# Substitutions in a minibinder against an actinomycete lyase family enzyme

The target is a catechol 2,3-dioxygenase-like lactoylglutathione lyase family enzyme from Actinomycetes.

Target sequence: MHEADRRGKAEDMTATLGAFVLGTPDPPALADFYRALLGWEEAERSPEWVRLKDPGRERPSLSFQLEPDHTPPTWPQRPGTQQMQAHLDLQVADLEGETARAVALGATVQEHQPQEDVRVLRDPHGHPFCLFLPGA

Starting minibinder, 94 residues: NSVRERFMERLEEFLEELAESGNLEPVFLGFYYDPKTDILYYALETENKEMKREFREFMEEYADDPEFKEFVKEERKELNEYIDEFLKEARKRQ

Co-folded model of the target and the binder:
Amino acid sequence: MHEADRRGKAEDMTATLGAFVLGTPDPPALADFYRALLGWEEAERSPEWVRLKDPGRERPSLSFQLEPDHTPPTWPQRPGTQQMQAHLDLQVADLEGETARAVALGATVQEHQPQEDVRVLRDPHGHPFCLFLPGA
Amino acid sequence: NSVRERFMERLEEFLEELAESGNLEPVFLGFYYDPKTDILYYALETENKEMKREFREFMEEYADDPEFKEFVKEERKELNEYIDEFLKEARKRQ
């Protein structure tokens, strides 16, 4: 009785990563940037919430939550300021080319670049994120 | 002269002007071709508004030229490496 039932229940109870969520004063606008950058699909859209998904996969998602008072975090990190706590790492095959495309789409290149096979940018609403080559 | 040759001569002139304009942080210039969408991308990141305007005017001749698009498609990595090395060397002199 219990072994088969227990195994089925344990599988059903395991949490899985549902989404990474970015706060933004304009969820549709920021989502459009990442949709163009990643080639992901829009699964949900409203003025307060947008969810993007990798084609063919429902989760994890990249989601955008309305935060009217959003201000960008500091980067590089500095004690006593609103520090970045988490960010996206996006793997690319062509670091310089994908940087050019990201900037053309609305990103900005950051002054501080501590690793040669990584590029630190900010999205149009100021979240730091990285492009990186395999093996970085 | 081919589109490639004319572009590279003008690009070198632009990069020298950019280097002489002052602070090169966080200057970035690069090109990309996306084979999935057949779209050419390019971007200049600089705080110098005059150089941004000049780059926009420079690119008006090339951005819609099919021969230029083919050049970027075939040679974008070498092009971006040339630009990166140019700016790296220019920063050393500052």

The site centers on a target helix, including Glu96 through Leu105, and the following loop out to Glu111. It mixes nonpolar residues, such as Ala100, Val103 and Ala104, with charged ones. The binder meets it with two strands, a loop and its third helix. All structures and binding outcomes here are computed predictions, with nothing measured experimentally.

Each variant is built on and compared with the current lead, the best design so far, beginning with the starting sequence.

## 1. Phenylalanine 28 to tyrosine

Phe28, on the binder's first strand, rests against the target's Thr99, Ala100 and Val109. Adding a hydroxyl to make tyrosine weakens predicted binding. The variant has no reliable modelled placement, but a plausible cost is burying a polar group among largely nonpolar neighbors.

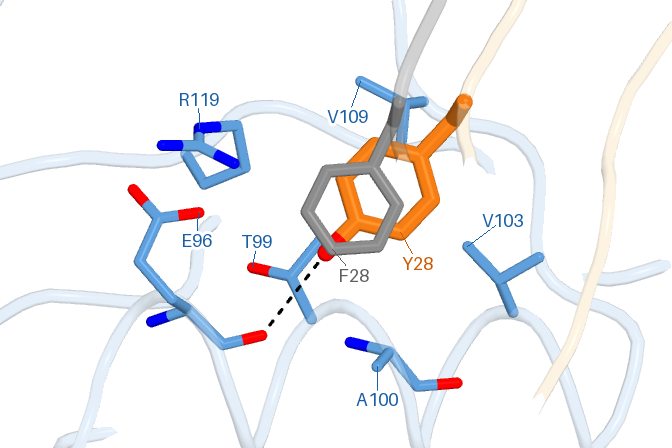
Phenylalanine 28 to tyrosine, with the old side chain gray, the new one orange, and target residues including Thr99, Ala100 and Val109 blue. In every panel, a dashed line is a polar contact in that particular model; only those that persist from model to model count as bonds in the text.

## 2. Tyrosine 32 to aspartate

Further along that strand, Tyr32 touches the target's Gly97, Glu98 and Arg101 and hydrogen bonds to Glu98. With aspartate here, predicted affinity decreases. The new contacts are uncertain, though a carboxylate would probably be repelled by the target's Glu98 and Asp94.

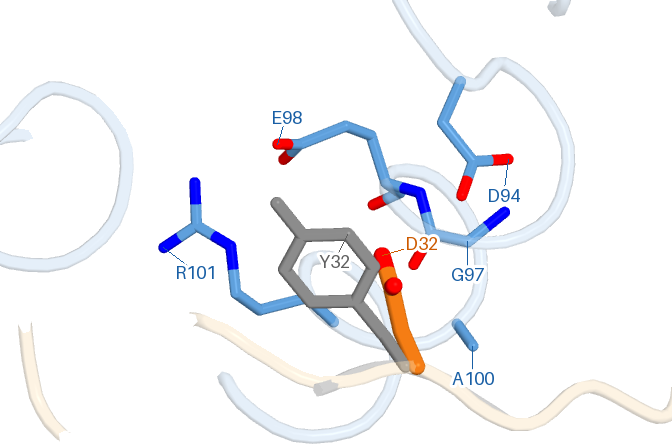
Tyrosine 32 to aspartate, overlaid on the lead's pose near target Asp94, Gly97, Glu98 and Arg101.

## 3. Glycine 30 to alanine

The binder's Gly30 lies between those two positions and only grazes the target's Ala100. The alanine variant ranks worse and cannot be placed with confidence. The strand may pass so close to the target helix that even a methyl group crowds it.

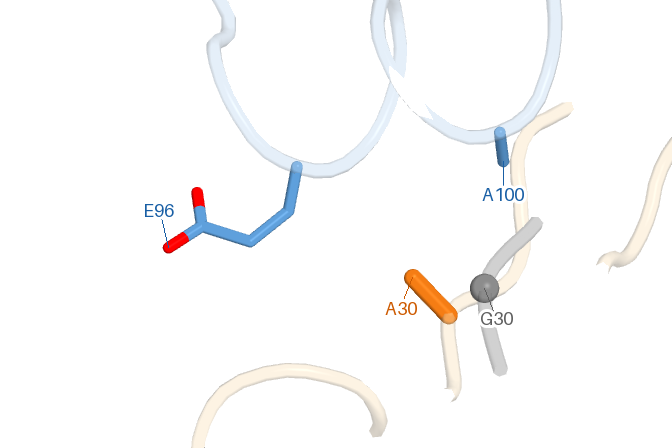
Glycine 30 to alanine, with target Glu96 and Ala100.

## 4. Tyrosine 41 to arginine

On the binder's second strand, Tyr41 lies against the target's Arg101, Ala104 and Leu105. Predicted binding is weaker with arginine. No dependable complex emerges, but the substitution presumably trades a flat packing surface for a positive charge beside the target's own arginine.

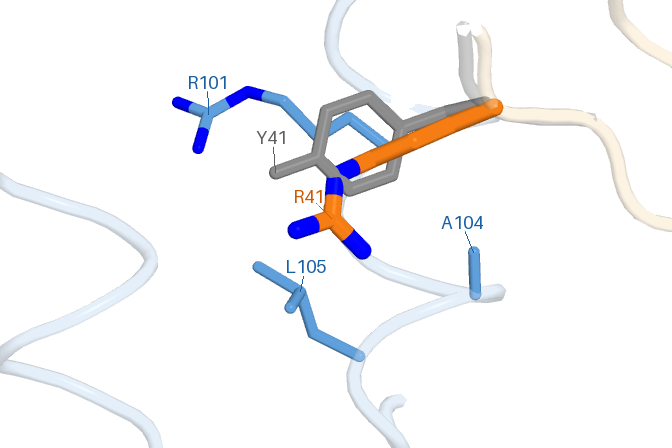
Tyrosine 41 to arginine, superposed on the lead's pose beside target Arg101, Ala104 and Leu105.

## 5. Alanine 43 to tyrosine

Ala43, also on the second strand, sets its methyl group against the target's Ala100 and Val103. Tyrosine here is computed to be unfavorable. Its contacts are unresolved, and the likeliest problem is that the ring cannot fit between strand and helix.

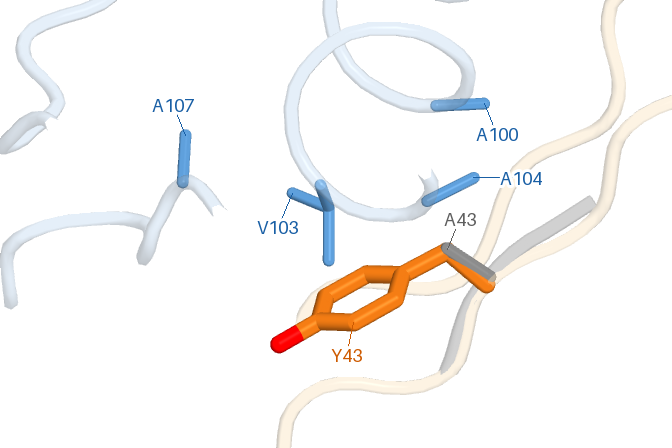
Alanine 43 to tyrosine, laid onto the lead's pose with target Ala100, Val103, Ala104 and Ala107.

## 6. Tyrosine 41 to valine

This substitution puts a short, branched hydrocarbon in place of the binder ring that covers the target's Arg101, Ala104 and Leu105. Predicted affinity is lower, and the docking is uncertain. Valine generally suits strands, so insufficient reach seems a better explanation than a disturbed backbone.

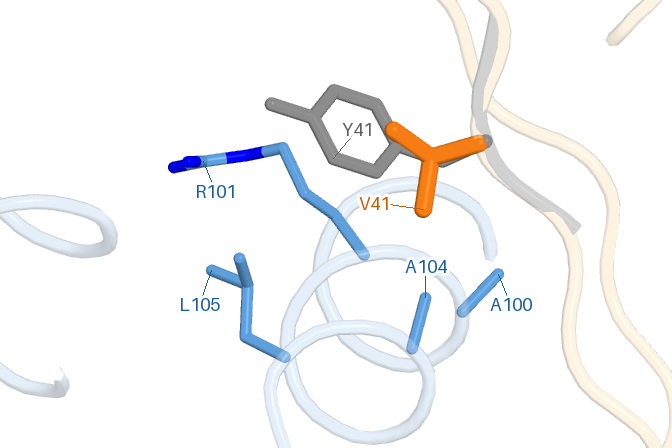
Tyrosine 41 to valine, overlaid on the lead's pose near target Arg101, Ala104 and Leu105.

## 7. Tyrosine 42 to threonine

The binder's Tyr42 makes only glancing contact with the target's Ala104. With threonine, the design ranks worse and lacks a trustworthy pose. So marginal a contact does not explain the result. Because side chains alternate faces along a strand, Tyr42 may instead support the binder's own fold.

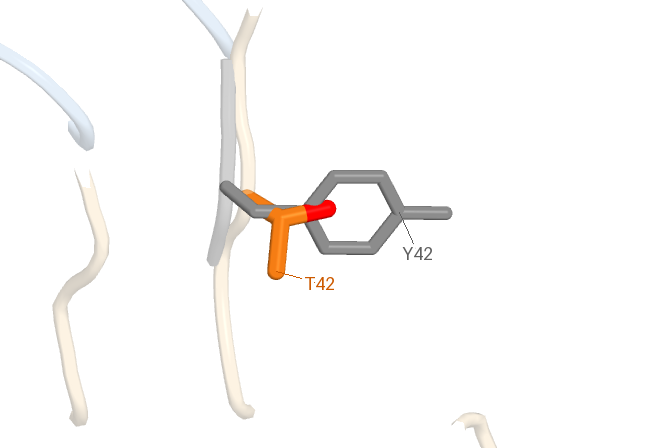
Tyrosine 42 to threonine, with no target residue near enough to draw.

## 8. Tyrosine 41 to alanine

Alanine cuts the binder's Tyr41 back to a methyl group, removing the ring that meets the target's Arg101, Ala104 and Leu105. Predicted affinity decreases, with no well-defined complex to inspect. Taken with arginine and valine, this suggests that the patch favors a broad aromatic side chain.

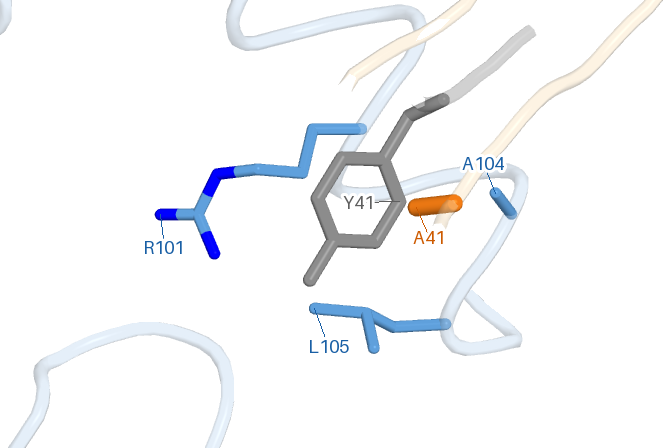
Tyrosine 41 to alanine, opposite target Arg101, Ala104 and Leu105.

## 9. Phenylalanine 28 to aspartate

Here a short acid replaces the binder ring seated on the target's Thr99, Ala100 and Val109. The substitution is computed to be unfavorable. Although the resulting geometry is unclear, aspartate probably gives up nonpolar packing and is costly to remove from water.

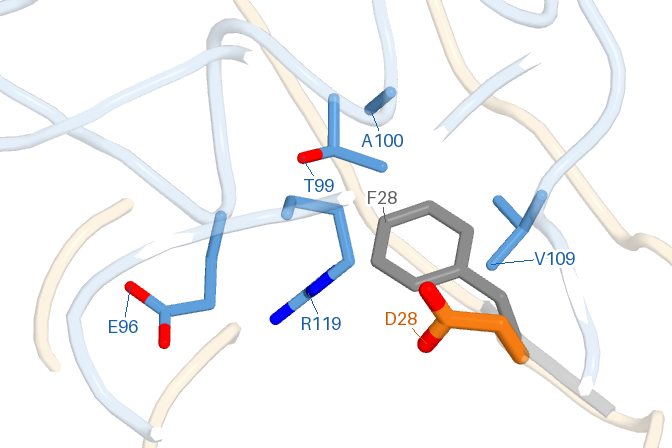
Phenylalanine 28 to aspartate, superposed on the lead's pose among target Glu96, Thr99, Ala100 and Val109.

## 10. Phenylalanine 28 to arginine

Arginine brings length and positive charge to the same binder position, facing the target's Thr99, Ala100 and Val109. Predicted binding is weaker, so the starting design remains the current lead. This variant has no reliable pose either, but tyrosine, aspartate and arginine together point to a preference for a wholly nonpolar side chain.

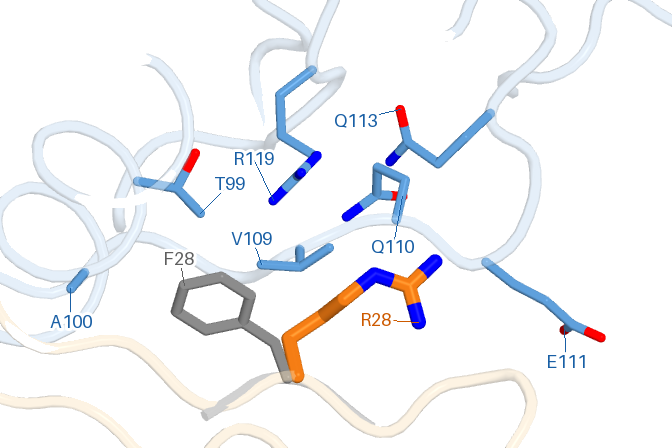
Phenylalanine 28 to arginine, laid onto the lead's pose near target Thr99, Ala100, Val109 and Arg119.

## 11. Proline 26 to glycine and glutamate 47 to lysine

Both substitutions fall in binder loops. Pro26 leans on the target's Glu111, while Glu47 has no persistent contact with the target. Predicted affinity increases, and this variant becomes the current lead.

Lys47 forms a salt bridge with Glu111, and Gly26 just brushes the target's Val109, Gln110 and Glu111. The binder's Glu45 also gains a hydrogen bond to the backbone of Val109. Charge pairing may supply the benefit, or glycine's flexibility may let the neighboring strands settle against the target loop. Since the substitutions arrive together, neither can be credited alone.

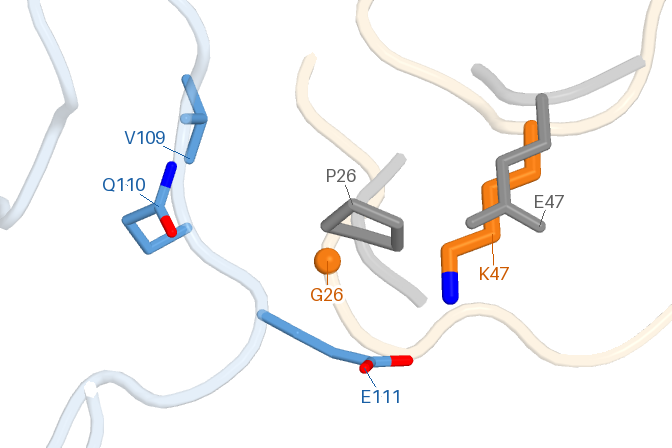
Proline 26 to glycine and glutamate 47 to lysine, with target Val109, Gln110 and Glu111.

## 12. Tyrosine 32 to serine

In the current lead, the binder's Tyr32 contacts the target's Asp94, Gly97 and Arg101 and hydrogen bonds to Glu98. With serine, predicted binding is stronger, and the substitution is carried forward.

Ser32 sits against Gly97 and hydrogen bonds to its backbone. Glycine leaves the helix backbone exposed, and a short, neutral hydroxyl side chain may fit there better than a bulky ring. The gain comes despite the loss of a salt bridge between the binder's Arg76 and the target's Asp94. It also suggests that aspartate's earlier difficulty lies more in its charge than in its small size.

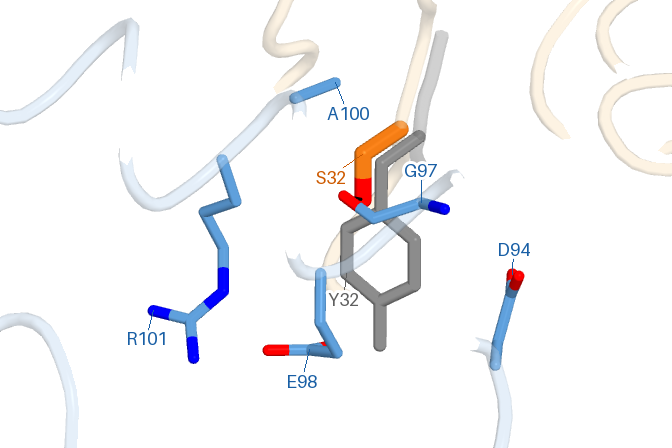
Tyrosine 32 to serine, beside target Asp94, Gly97, Glu98 and Arg101.

## 13. Alanine 43 to leucine

Leucine enlarges the binder's Ala43, which nestles against the target's Ala100 and Val103, while keeping it nonpolar. The variant ranks far worse, and its position on the target is uncertain. As with tyrosine, lack of room is the likely cause, even though the chemistry matches the surface.

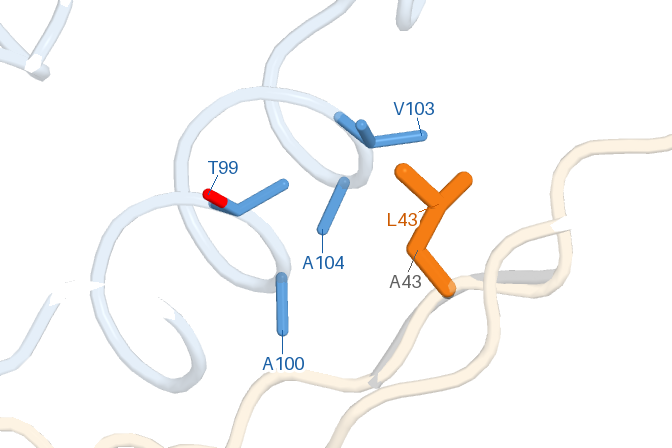
Alanine 43 to leucine, overlaid on the lead's pose with target Thr99, Ala100, Val103 and Ala104.

## 14. Glutamate 45 to arginine

Glu45, on the binder's second strand, lies along the target's Thr108 and Val109 and hydrogen bonds to the Val109 backbone. Predicted affinity is much lower with arginine. No new contacts can be assigned securely. A glutamate side chain can accept a hydrogen bond from a backbone amide, whereas arginine's is a larger donor, so that link may be lost.

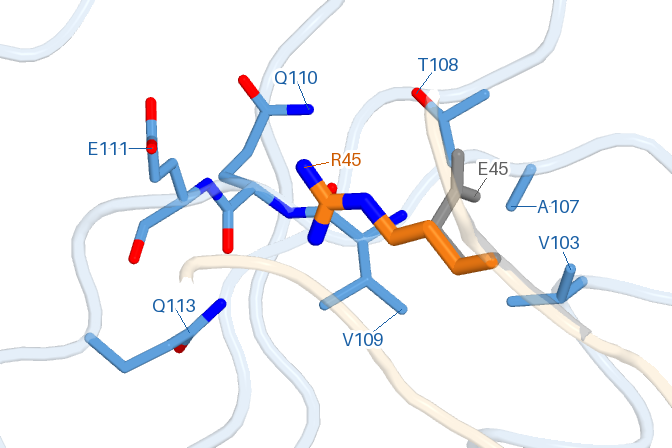
Glutamate 45 to arginine, superposed on the lead's pose along target Thr108, Val109, Gln110 and Glu111.

## 15. Aspartate 84 to lysine

On the binder's third helix, Asp84 holds its negative charge close to that of the target's Glu96. Lysine makes predicted binding far stronger, and the variant takes over as the current lead.

Lys84 rests against Glu96, although no salt bridge is modelled. The likely benefit is relief of repulsion, together with a positive charge near an acidic part of the target. The comparison does not separate these effects.

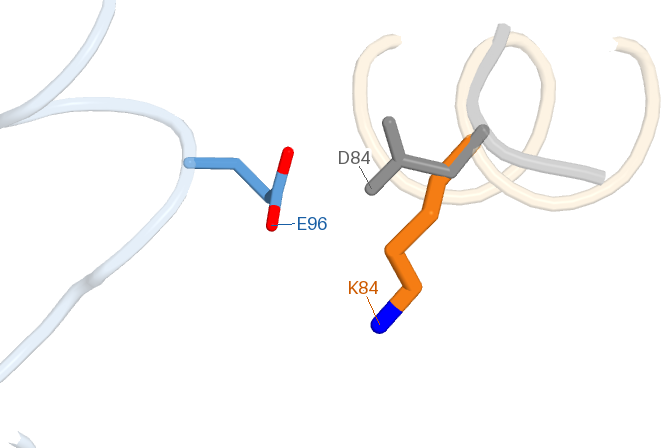
Aspartate 84 to lysine, next to target Glu96.

## 16. Lysine 92 to arginine

Lys92, near the end of the same binder helix, makes no lasting contact with the target. Arginine leaves predicted affinity essentially unchanged, and the current lead keeps its lysine. Arg92 finds no steady partner on the target either, consistent with a charge-preserving swap outside the interface.

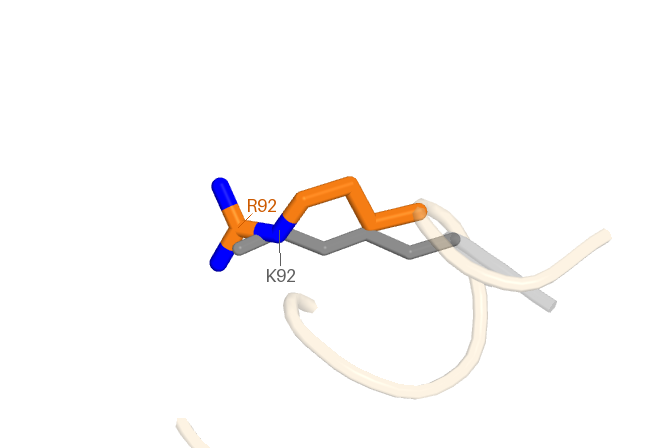
Lysine 92 to arginine, with no target residue within drawing distance.

## 17. Alanine 43 to isoleucine and glutamate 45 to tyrosine

These substitutions share the binder's second strand, where Ala43 meets the target's Ala100 and Val103, and Glu45 touches its Thr108 and Val109 and hydrogen bonds to the Val109 backbone. Predicted affinity decreases sharply, and neither is kept.

The model yields no convincing arrangement. Isoleucine may crowd the target helix and tyrosine may forfeit the backbone hydrogen bond, which would agree with earlier variants at both positions, but their separate shares are unknown.

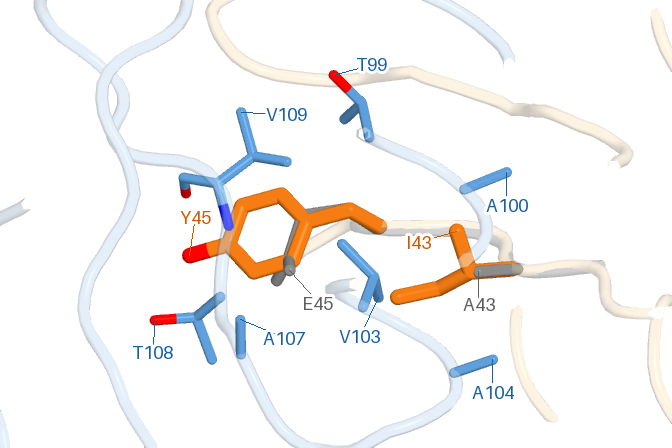
Alanine 43 to isoleucine and glutamate 45 to tyrosine, laid onto the lead's pose near target Ala100, Val103, Thr108 and Val109.

## The final design and what the target favors

The best design is variant 15, which combines proline 26 to glycine, tyrosine 32 to serine, glutamate 47 to lysine and aspartate 84 to lysine. It ranks far better than the start, and its interface is predicted with confidence.

Final sequence: NSVRERFMERLEEFLEELAESGNLEGVFLGFSYDPKTDILYYALETKNKEMKREFREFMEEYADDPEFKEFVKEERKELNEYIKEFLKEARKRQ

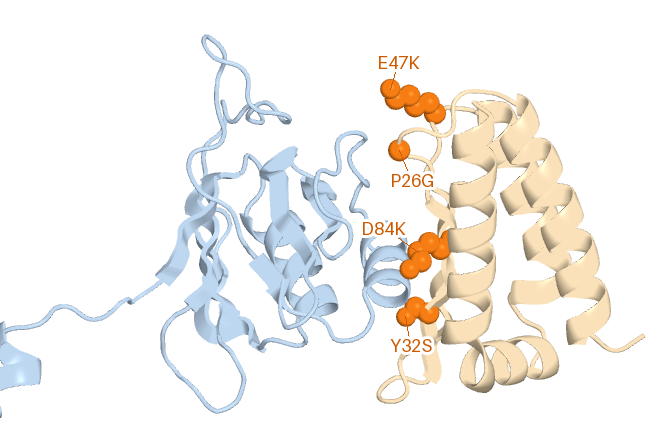
The whole final complex, with the target pale blue, the binder pale orange, and side chains that differ from the start as orange spheres.

The predictions favor aromatic side chains flanking small ones on the binder's strands. Phe28 supplies a nonpolar ring against the target's Thr99, Ala100 and Val109, also reaching Glu96 and Arg119, while the binder's Tyr41 covers the target's Arg101, Ala104 and Leu105. Close to the target helix, the preferred binder residues are Gly30, Ala43 and the neutral, backbone-bonding Ser32. Tyrosine is also preferred to threonine at binder position 42, possibly for the fold.

Around the edge, the predictions favor lysine facing the target's acids: Lys84 at Glu96, and Lys47, assessed only together with Gly26, at Glu111. Positive charge does not help everywhere, since the binder's Glu45, bonded to the target's Val109 backbone, ranks far above arginine. The computed results argue against added bulk at binder positions 30 and 43, polar or charged groups at 28, loss of the ring at 41, and negative charge at 32 or 84.